The target is PqqD, a small protein involved in the biosynthesis of the cofactor pyrroloquinoline quinone. The binding site combines a helical surface with neighbouring strands, and the binder is a 124-residue nanobody. All structures and binding outcomes here are predicted by computation; none has been measured.

Target sequence: MEELNTRLAQCYKKDDQLVSREIAGELILVPIRAHANELDSIFTLNETGAWIWEQLDGEKSLAEICSGLVSEFEVNTETAEQDLLEIIQNLEAIQAVVKV

Starting nanobody: QVQLVESGGSLVQPGGSLRLSCAASGRTISSYNMGWFRQAPGKEREFVAAILGSDGSTNYADSAKGRFTLSRDNTKNTVYLQMNSLKPDDTAVYYCAAGSPFFKYLTEGNVSYWGQGTQVTVSS

The two are predicted to dock like this:
Amino acid sequence: MEELNTRLAQCYKKDDQLVSREIAGELILVPIRAHANELDSIFTLNETGAWIWEQLDGEKSLAEICSGLVSEFEVNTETAEQDLLEIIQNLEAIQAVVKV
Amino acid sequence: QVQLVESGGSLVQPGGSLRLSCAASGRTISSYNMGWFRQAPGKEREFVAAILGSDGSTNYADSAKGRFTLSRDNTKNTVYLQMNSLKPDDTAVYYCAAGSPFFKYLTEGNVSYWGQGTQVTVSS
């Protein structure tokens, strides 16, 4: 039973209720719904986080995104997998992304 | 997968000093944004200090600036909060926190792992 493989097979897409804005290579995510604005959070992603965000198109699996992360940023595969799943969990919890 | 264990909380007199430790296991913390939050009775949990995984830079809440120093020892997989000139208003449970390095800042909403907390009481 490989929970990691099951999670990596999943696809996520951006929630349409967010506004994103790139500033100096960093990405600012701001919820635009009234209920999301009541959560009162602005999230700033660094360059690597912004790259991951751009890959969340509902088509690429997390495994595919992880492979891209490894090649684009020359990071260890196991570290990339763990870090990707952690940020996806955070983004899901703040309703920035939804599972497809 | 990451477990954070705080220690060092105790009763101290106003003006005293205390050093909190947060030992991590499961993964090395060198890449995480690491920090401390605190929660006083009846209040919301609030940010105290963070050290970024990307470059080791630190930032502090206004209430902590000049009195608290956050440091990281990657060889022991541990972060420390040195608290000086303690005031009764610093009384709280202090929580260690670890957040994804892909966020620019550590905020309560982007914390991935929380410790169980350590009690600091400042009273005469």

Residues are numbered sequentially along each chain, without an antibody numbering scheme. At the start, the nanobody's CDR3 loop lays F102 against target T48, G49, I52, D83 and I87, and F103 against F43, L45, I87, N90 and L91. Its backbone hydrogen-bonds to target T44 and N46, and its K104 pairs with target E26. From CDR1, R27 and Y32 reach the helix carrying target Q82, D83 and E86. Each step mutates the running best, initially this design.

What does S112->A, in the nanobody's CDR3, do to binding? Predicted affinity is about the same. Serine donates a hydrogen bond to target N90, whereas alanine has no hydroxyl and rests against target E86. The bond appears dispensable, or the new packing offsets it. The starting design remains the running best.

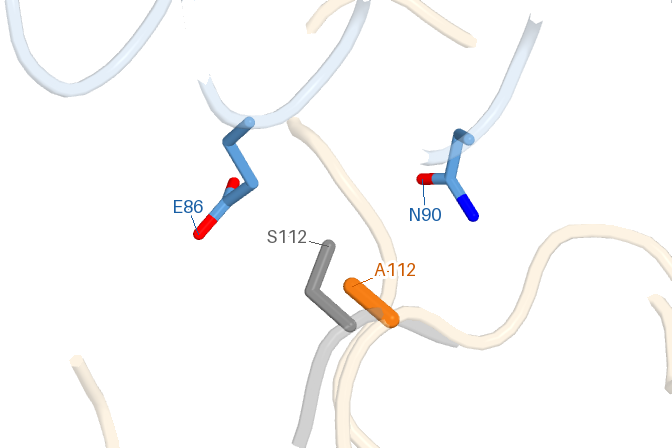
S112->A beside target E86 and N90, with the old side chain in gray, the new one in orange and target residues in blue. In every panel, a dashed line is a polar contact in that particular model; the description keeps to bonds found in a majority of the models.

How does R27->Y in CDR1 fare? It is expected to give a weaker binder. Arginine forms salt bridges with target D83 and E86 and a hydrogen bond with Q82; tyrosine only leans on Q82. Nanobody S31 gains a hydrogen bond to D83 and S100 settles against I87, evidently without compensating. A bulky neutral ring may suit this acidic patch poorly, and R27 stays.

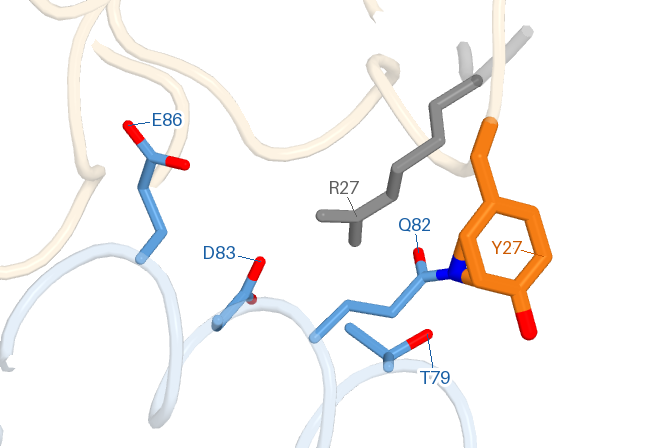
R27->Y with target T79, Q82, D83 and E86.

What follows from S100->N + Y105->D, both in CDR3? Predicted affinity is higher. S100 only grazes target I87 and N90, while the longer asparagine hydrogen-bonds to the backbone of D83 and packs on I87. Aspartate at 105 gives up most of tyrosine's contact with target T44. Nanobody P101 also comes to rest on D83, and Y32 stops packing on E86. The asparagine's contacts offer a plausible reason, but the two mutations cannot be credited separately. Both enter the running best.

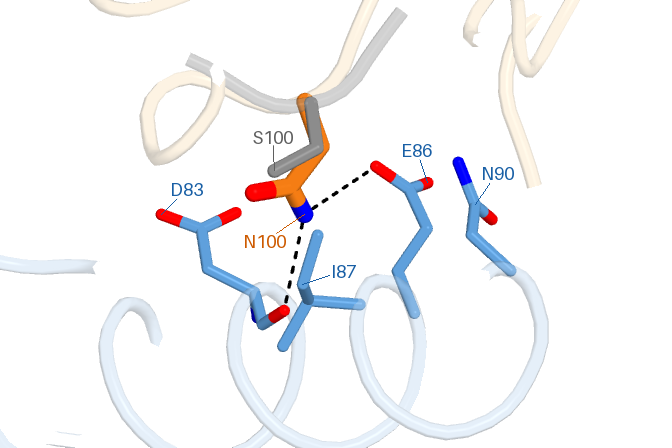
S100->N with target D83, E86, I87 and N90.

And Y113->H, at the end of CDR3? This mutation is predicted to be helpful. The smaller histidine keeps tyrosine's hydrogen bond to target E86 but not its packing. Nanobody Y32 regains its packing on E86, while R27 loses its bond to Q82. A compact hydrogen-bond donor may leave more room around the glutamate. H113 is carried forward.

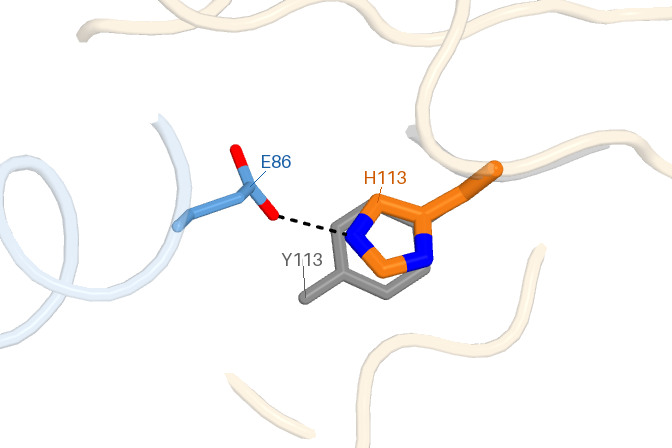
Y113->H with target E86.

What happens with Y32->G + F102->L, one in CDR1 and one in CDR3? Predicted affinity is far lower. Glycine loses the tyrosine's hydrogen bond and packing with target E86. Leucine keeps the backbone bond to N46 and touches T48, G49 and I87, but no longer reaches I52, L69 or D83. Nanobody R27 also switches its salt bridge from D83 to E86. A less well filled hydrophobic site is a likely cost, though either mutation could contribute. Neither is kept.

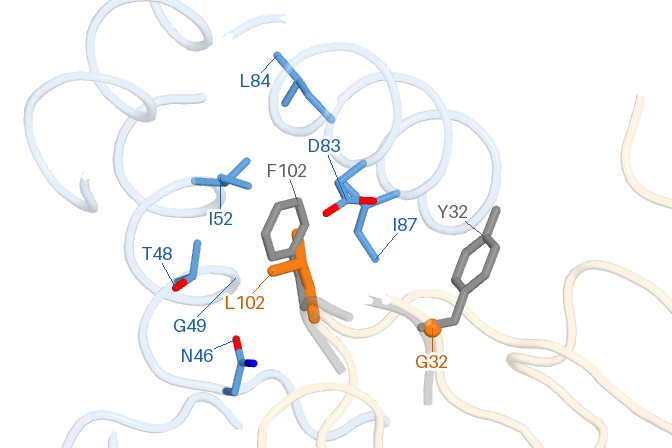
F102->L and Y32->G with target N46, T48, G49, I52, D83, L84 and I87.

How does the nanobody respond to D105->H? It is expected to be a much weaker binder. The aspartate has no steady contact with the target, and histidine just brushes T44. Nanobody F102 slips away from target L69, but such small changes do not account for so large a drop. D105 remains.

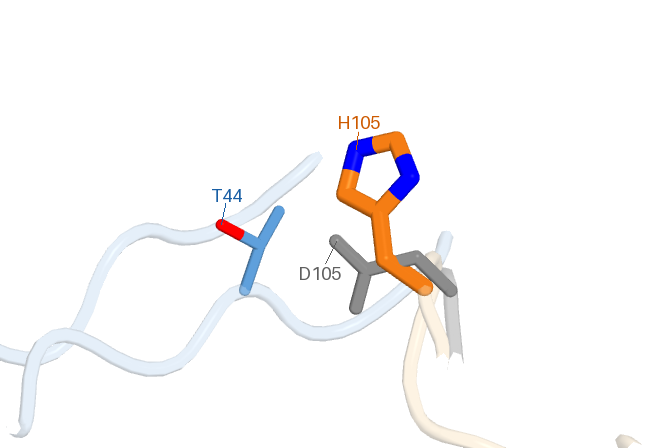
D105->H with target T44.

What is the effect of P101->Y in CDR3? It is predicted to be very harmful. Tyrosine preserves the backbone bond to target N46 and the packing on D83, and adds a hydrogen bond to D83; R27 also gains a salt bridge with E86. However, neighbouring N100 loses its hydrogen bond to target E86 and its packing on I87, and F102 leaves L69. Proline's rigid ring probably holds the loop in a shape that serves its neighbours, so the new bonds come at a price. P101 is retained.

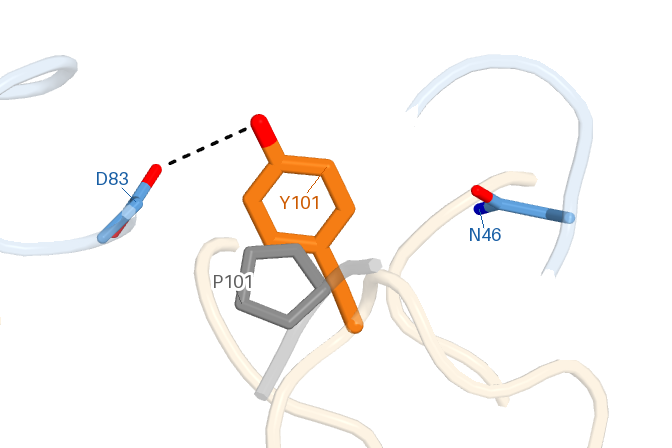
P101->Y with target N46 and D83.

What about F102->Y? Predicted affinity hardly moves. Tyrosine keeps the backbone bond to target N46 and covers T48, G49, I52, D83 and I87, missing only L69. The shared aromatic ring seems to do the work, with no evident benefit from the hydroxyl. The running best keeps F102.

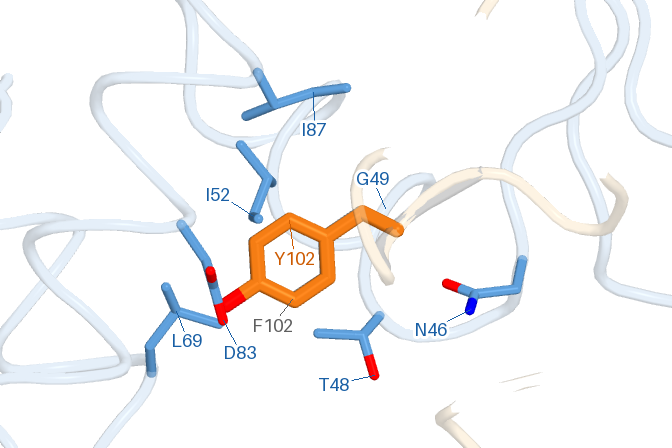
F102->Y with target N46, T48, G49, I52, L69, D83 and I87.

Where does N100->M + D105->R lead? The result is expected to be a far weaker binder. The prediction no longer settles on a reliable arrangement of the complex, so the new contacts cannot be read. Methionine lacks the amide that N100 offers to target D83 and E86, and arginine reverses the charge at 105. Either change could be responsible, and both are dropped.

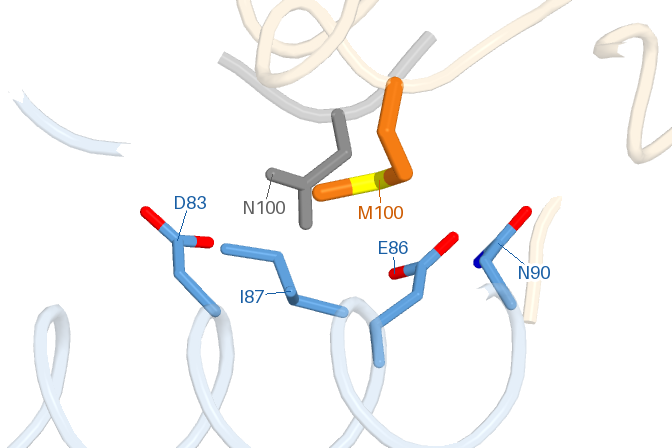
N100->M with target D83, E86, I87 and N90.

What comes of R27->G + Y32->M, both in CDR1? The pair is predicted to be harmless. Glycine gives up the salt bridge with target D83 and the packing on Q82, and methionine only skims E86, to which tyrosine hydrogen-bonds. These CDR1 contacts therefore look optional in this design. The earlier cost of Y27 may reflect its bulk or the different CDR3 of that design, rather than lost charge alone. With no gain, the running best is unchanged.

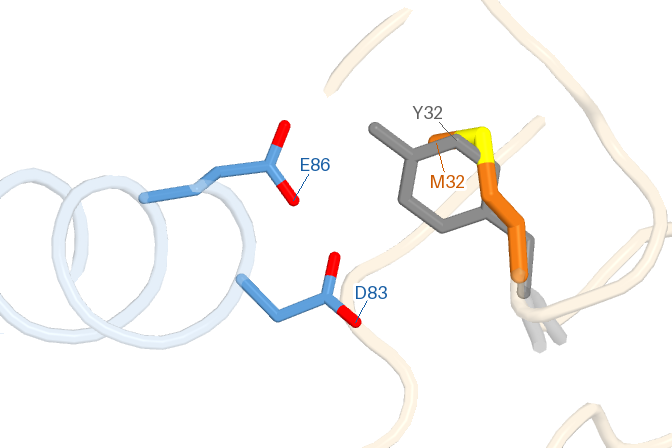
Y32->M with target D83 and E86.

How does Y32->N + N100->V compare? Predicted affinity is lower. Asparagine at 32 scarcely reaches target E86. Valine at 100 packs on I87 and N90 but cannot make the side-chain hydrogen bonds to D83 and E86. Nearby, P101 gains packing on E86 and loses its backbone bond to N46, F102 leaves L69, and F103 leaves N90. Since Y32 was replaceable in the previous step, position 100 is the likelier cause, though it is not isolated. The pair is discarded.

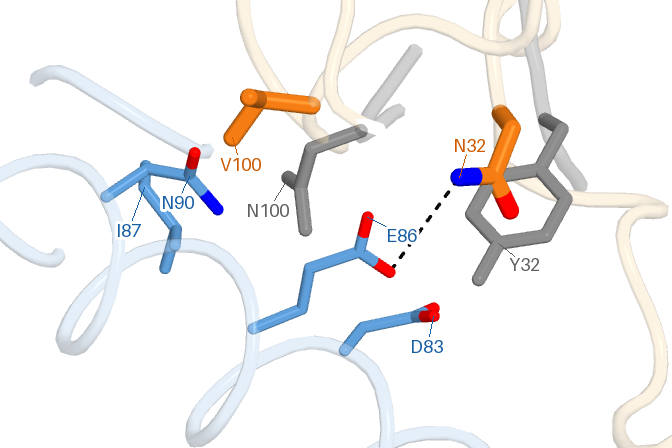
N100->V and Y32->N with target D83, E86, I87 and N90.

What does D105->S do? This mutation is predicted to be harmful. Neither side chain has a steady contact with the target; elsewhere, R27 regains its bond to target Q82 and F102 loses L69. Again the contacts give no clear explanation. Aspartate outperforms both serine and histidine, so its charge may matter indirectly, perhaps by shaping the loop. It stays.

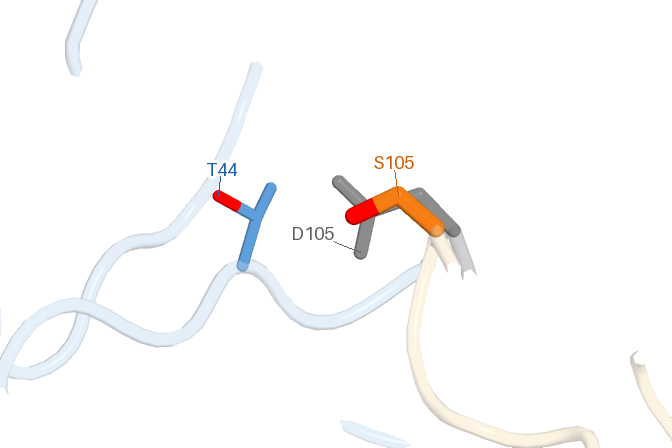
D105->S with target T44.

What happens with G109->I, further along CDR3? Predicted affinity is essentially unchanged. Glycine barely meets target F43, while isoleucine packs on both F43 and S41. The added contact brings no net gain, possibly because it lies at the rim of the site. G109 is retained.

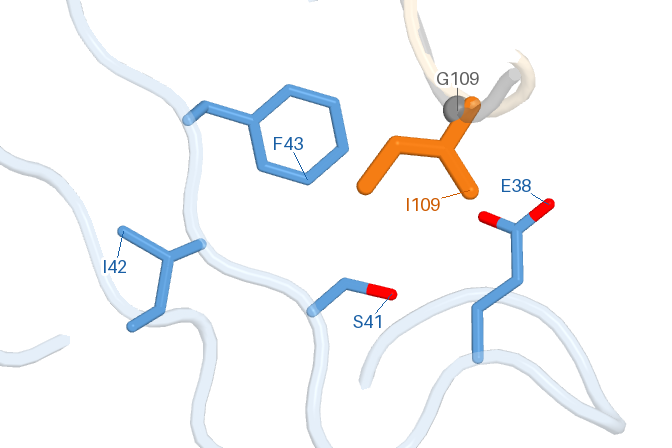
G109->I with target E38, S41, I42 and F43.

How does F103->W fare? The nanobody is expected to be a stronger binder. Tryptophan keeps phenylalanine's contacts with target F43, L45, I87 and N90, extends to T44, and hydrogen-bonds to N90. A larger ring with an NH donor plausibly suits a hydrophobic patch with a polar edge. The gain comes even though F102 loses L69 and N110 loses F43, so neither contact seems essential. W103 joins the running best.

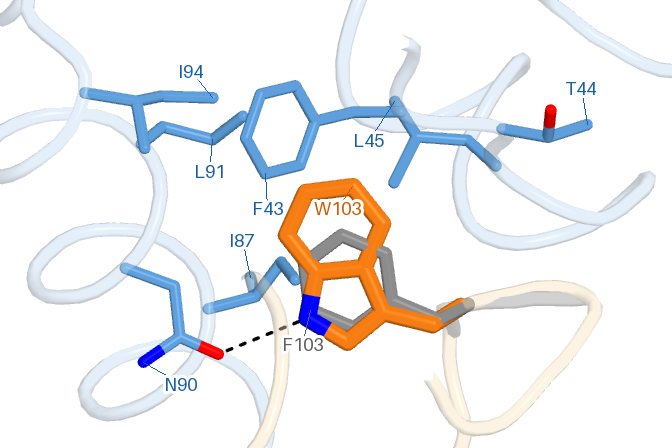
F103->W with target F43, T44, L45, I87, N90, L91 and I94.

What does F102->Y do now that W103 is beside it? It is again predicted to be harmless. Both rings cover target T48, G49, I52, D83 and I87, with the same backbone bond to N46. The two look interchangeable in either setting, and F102 stays.

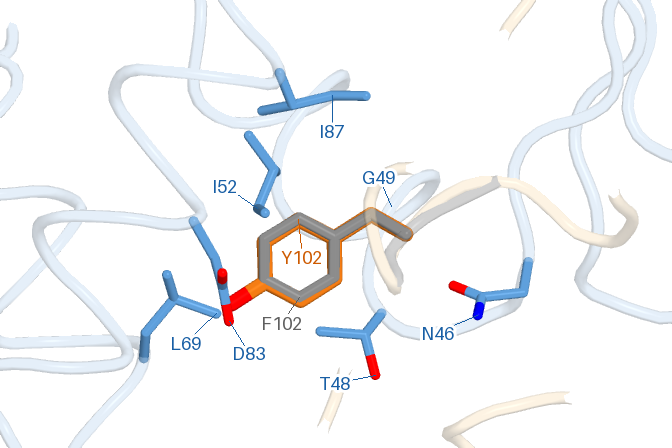
F102->Y with target N46, T48, G49, I52, L69, D83 and I87.

What follows from W103->F + S112->A? Predicted affinity is lower. Both side-chain hydrogen bonds to target N90 disappear, as does the packing of residue 103 on T44. F102 recovers L69 and N110 recovers F43, without making up the difference. Because S112->A alone was neutral earlier and F103->W alone helped, losing tryptophan is probably the main cost. Neither mutation is kept.

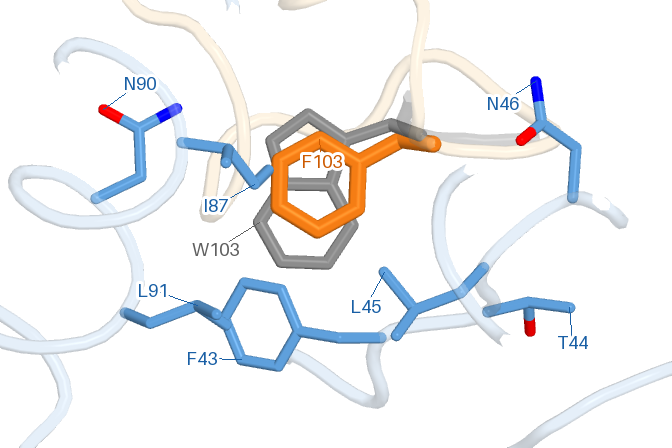
W103->F with target F43, T44, L45, N46, I87, N90 and L91.

And F102->S? It is expected to make a weaker binder. Serine retains the backbone bond to target N46 and touches I87, but abandons T48, G49, I52 and D83. Its neighbours loosen too, with P101 leaving D83 and W103 leaving T44. The backbone bond apparently needs a ring filling the space beside it. F102 remains.

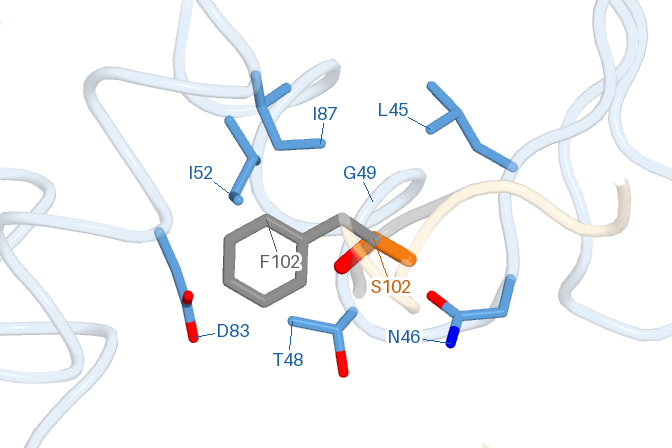
F102->S with target L45, N46, T48, G49, I52, D83 and I87.

The best design overall carries S100->N + F103->W + Y105->D + Y113->H. Its predicted affinity is far higher than that of the starting nanobody, and its interface is modelled with confidence.

Final nanobody: QVQLVESGGSLVQPGGSLRLSCAASGRTISSYNMGWFRQAPGKEREFVAAILGSDGSTNYADSAKGRFTLSRDNTKNTVYLQMNSLKPDDTAVYYCAAGNPFWKDLTEGNVSHWGQGTQVTVSS

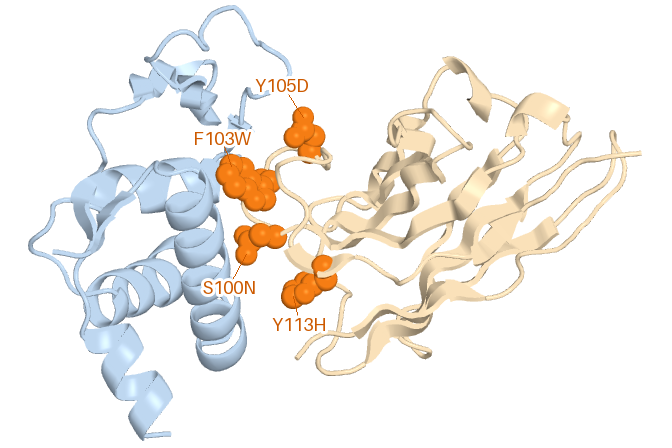
The final complex, with the target in pale blue, the nanobody in pale orange and the side chains that differ from the start as orange spheres.

For this target, the predictions favor an interface carried by CDR3 positions 100 to 104. Position 102 wants phenylalanine or tyrosine against target T48, G49, I52 and I87. Position 103 does best with tryptophan, which covers F43 and L45 and hydrogen-bonds to N90. The favored designs have asparagine at 100 bonding to D83 and E86, proline at 101, and histidine at 113 facing E86. They also keep aspartate at 105, although it has no steady target contact. K104, with its salt bridge to E26 and backbone bond to T44, is present throughout but never varied.

There is more latitude at 109 and 112, and at 27 and 32, where glycine and methionine are tolerated together. The predictions argue against tyrosine at 27 or 101, serine at 102, and histidine or serine at 105. Leucine at 102, hydrophobic residues at 100 and arginine at 105 are also suspect, though each was tried only alongside another mutation.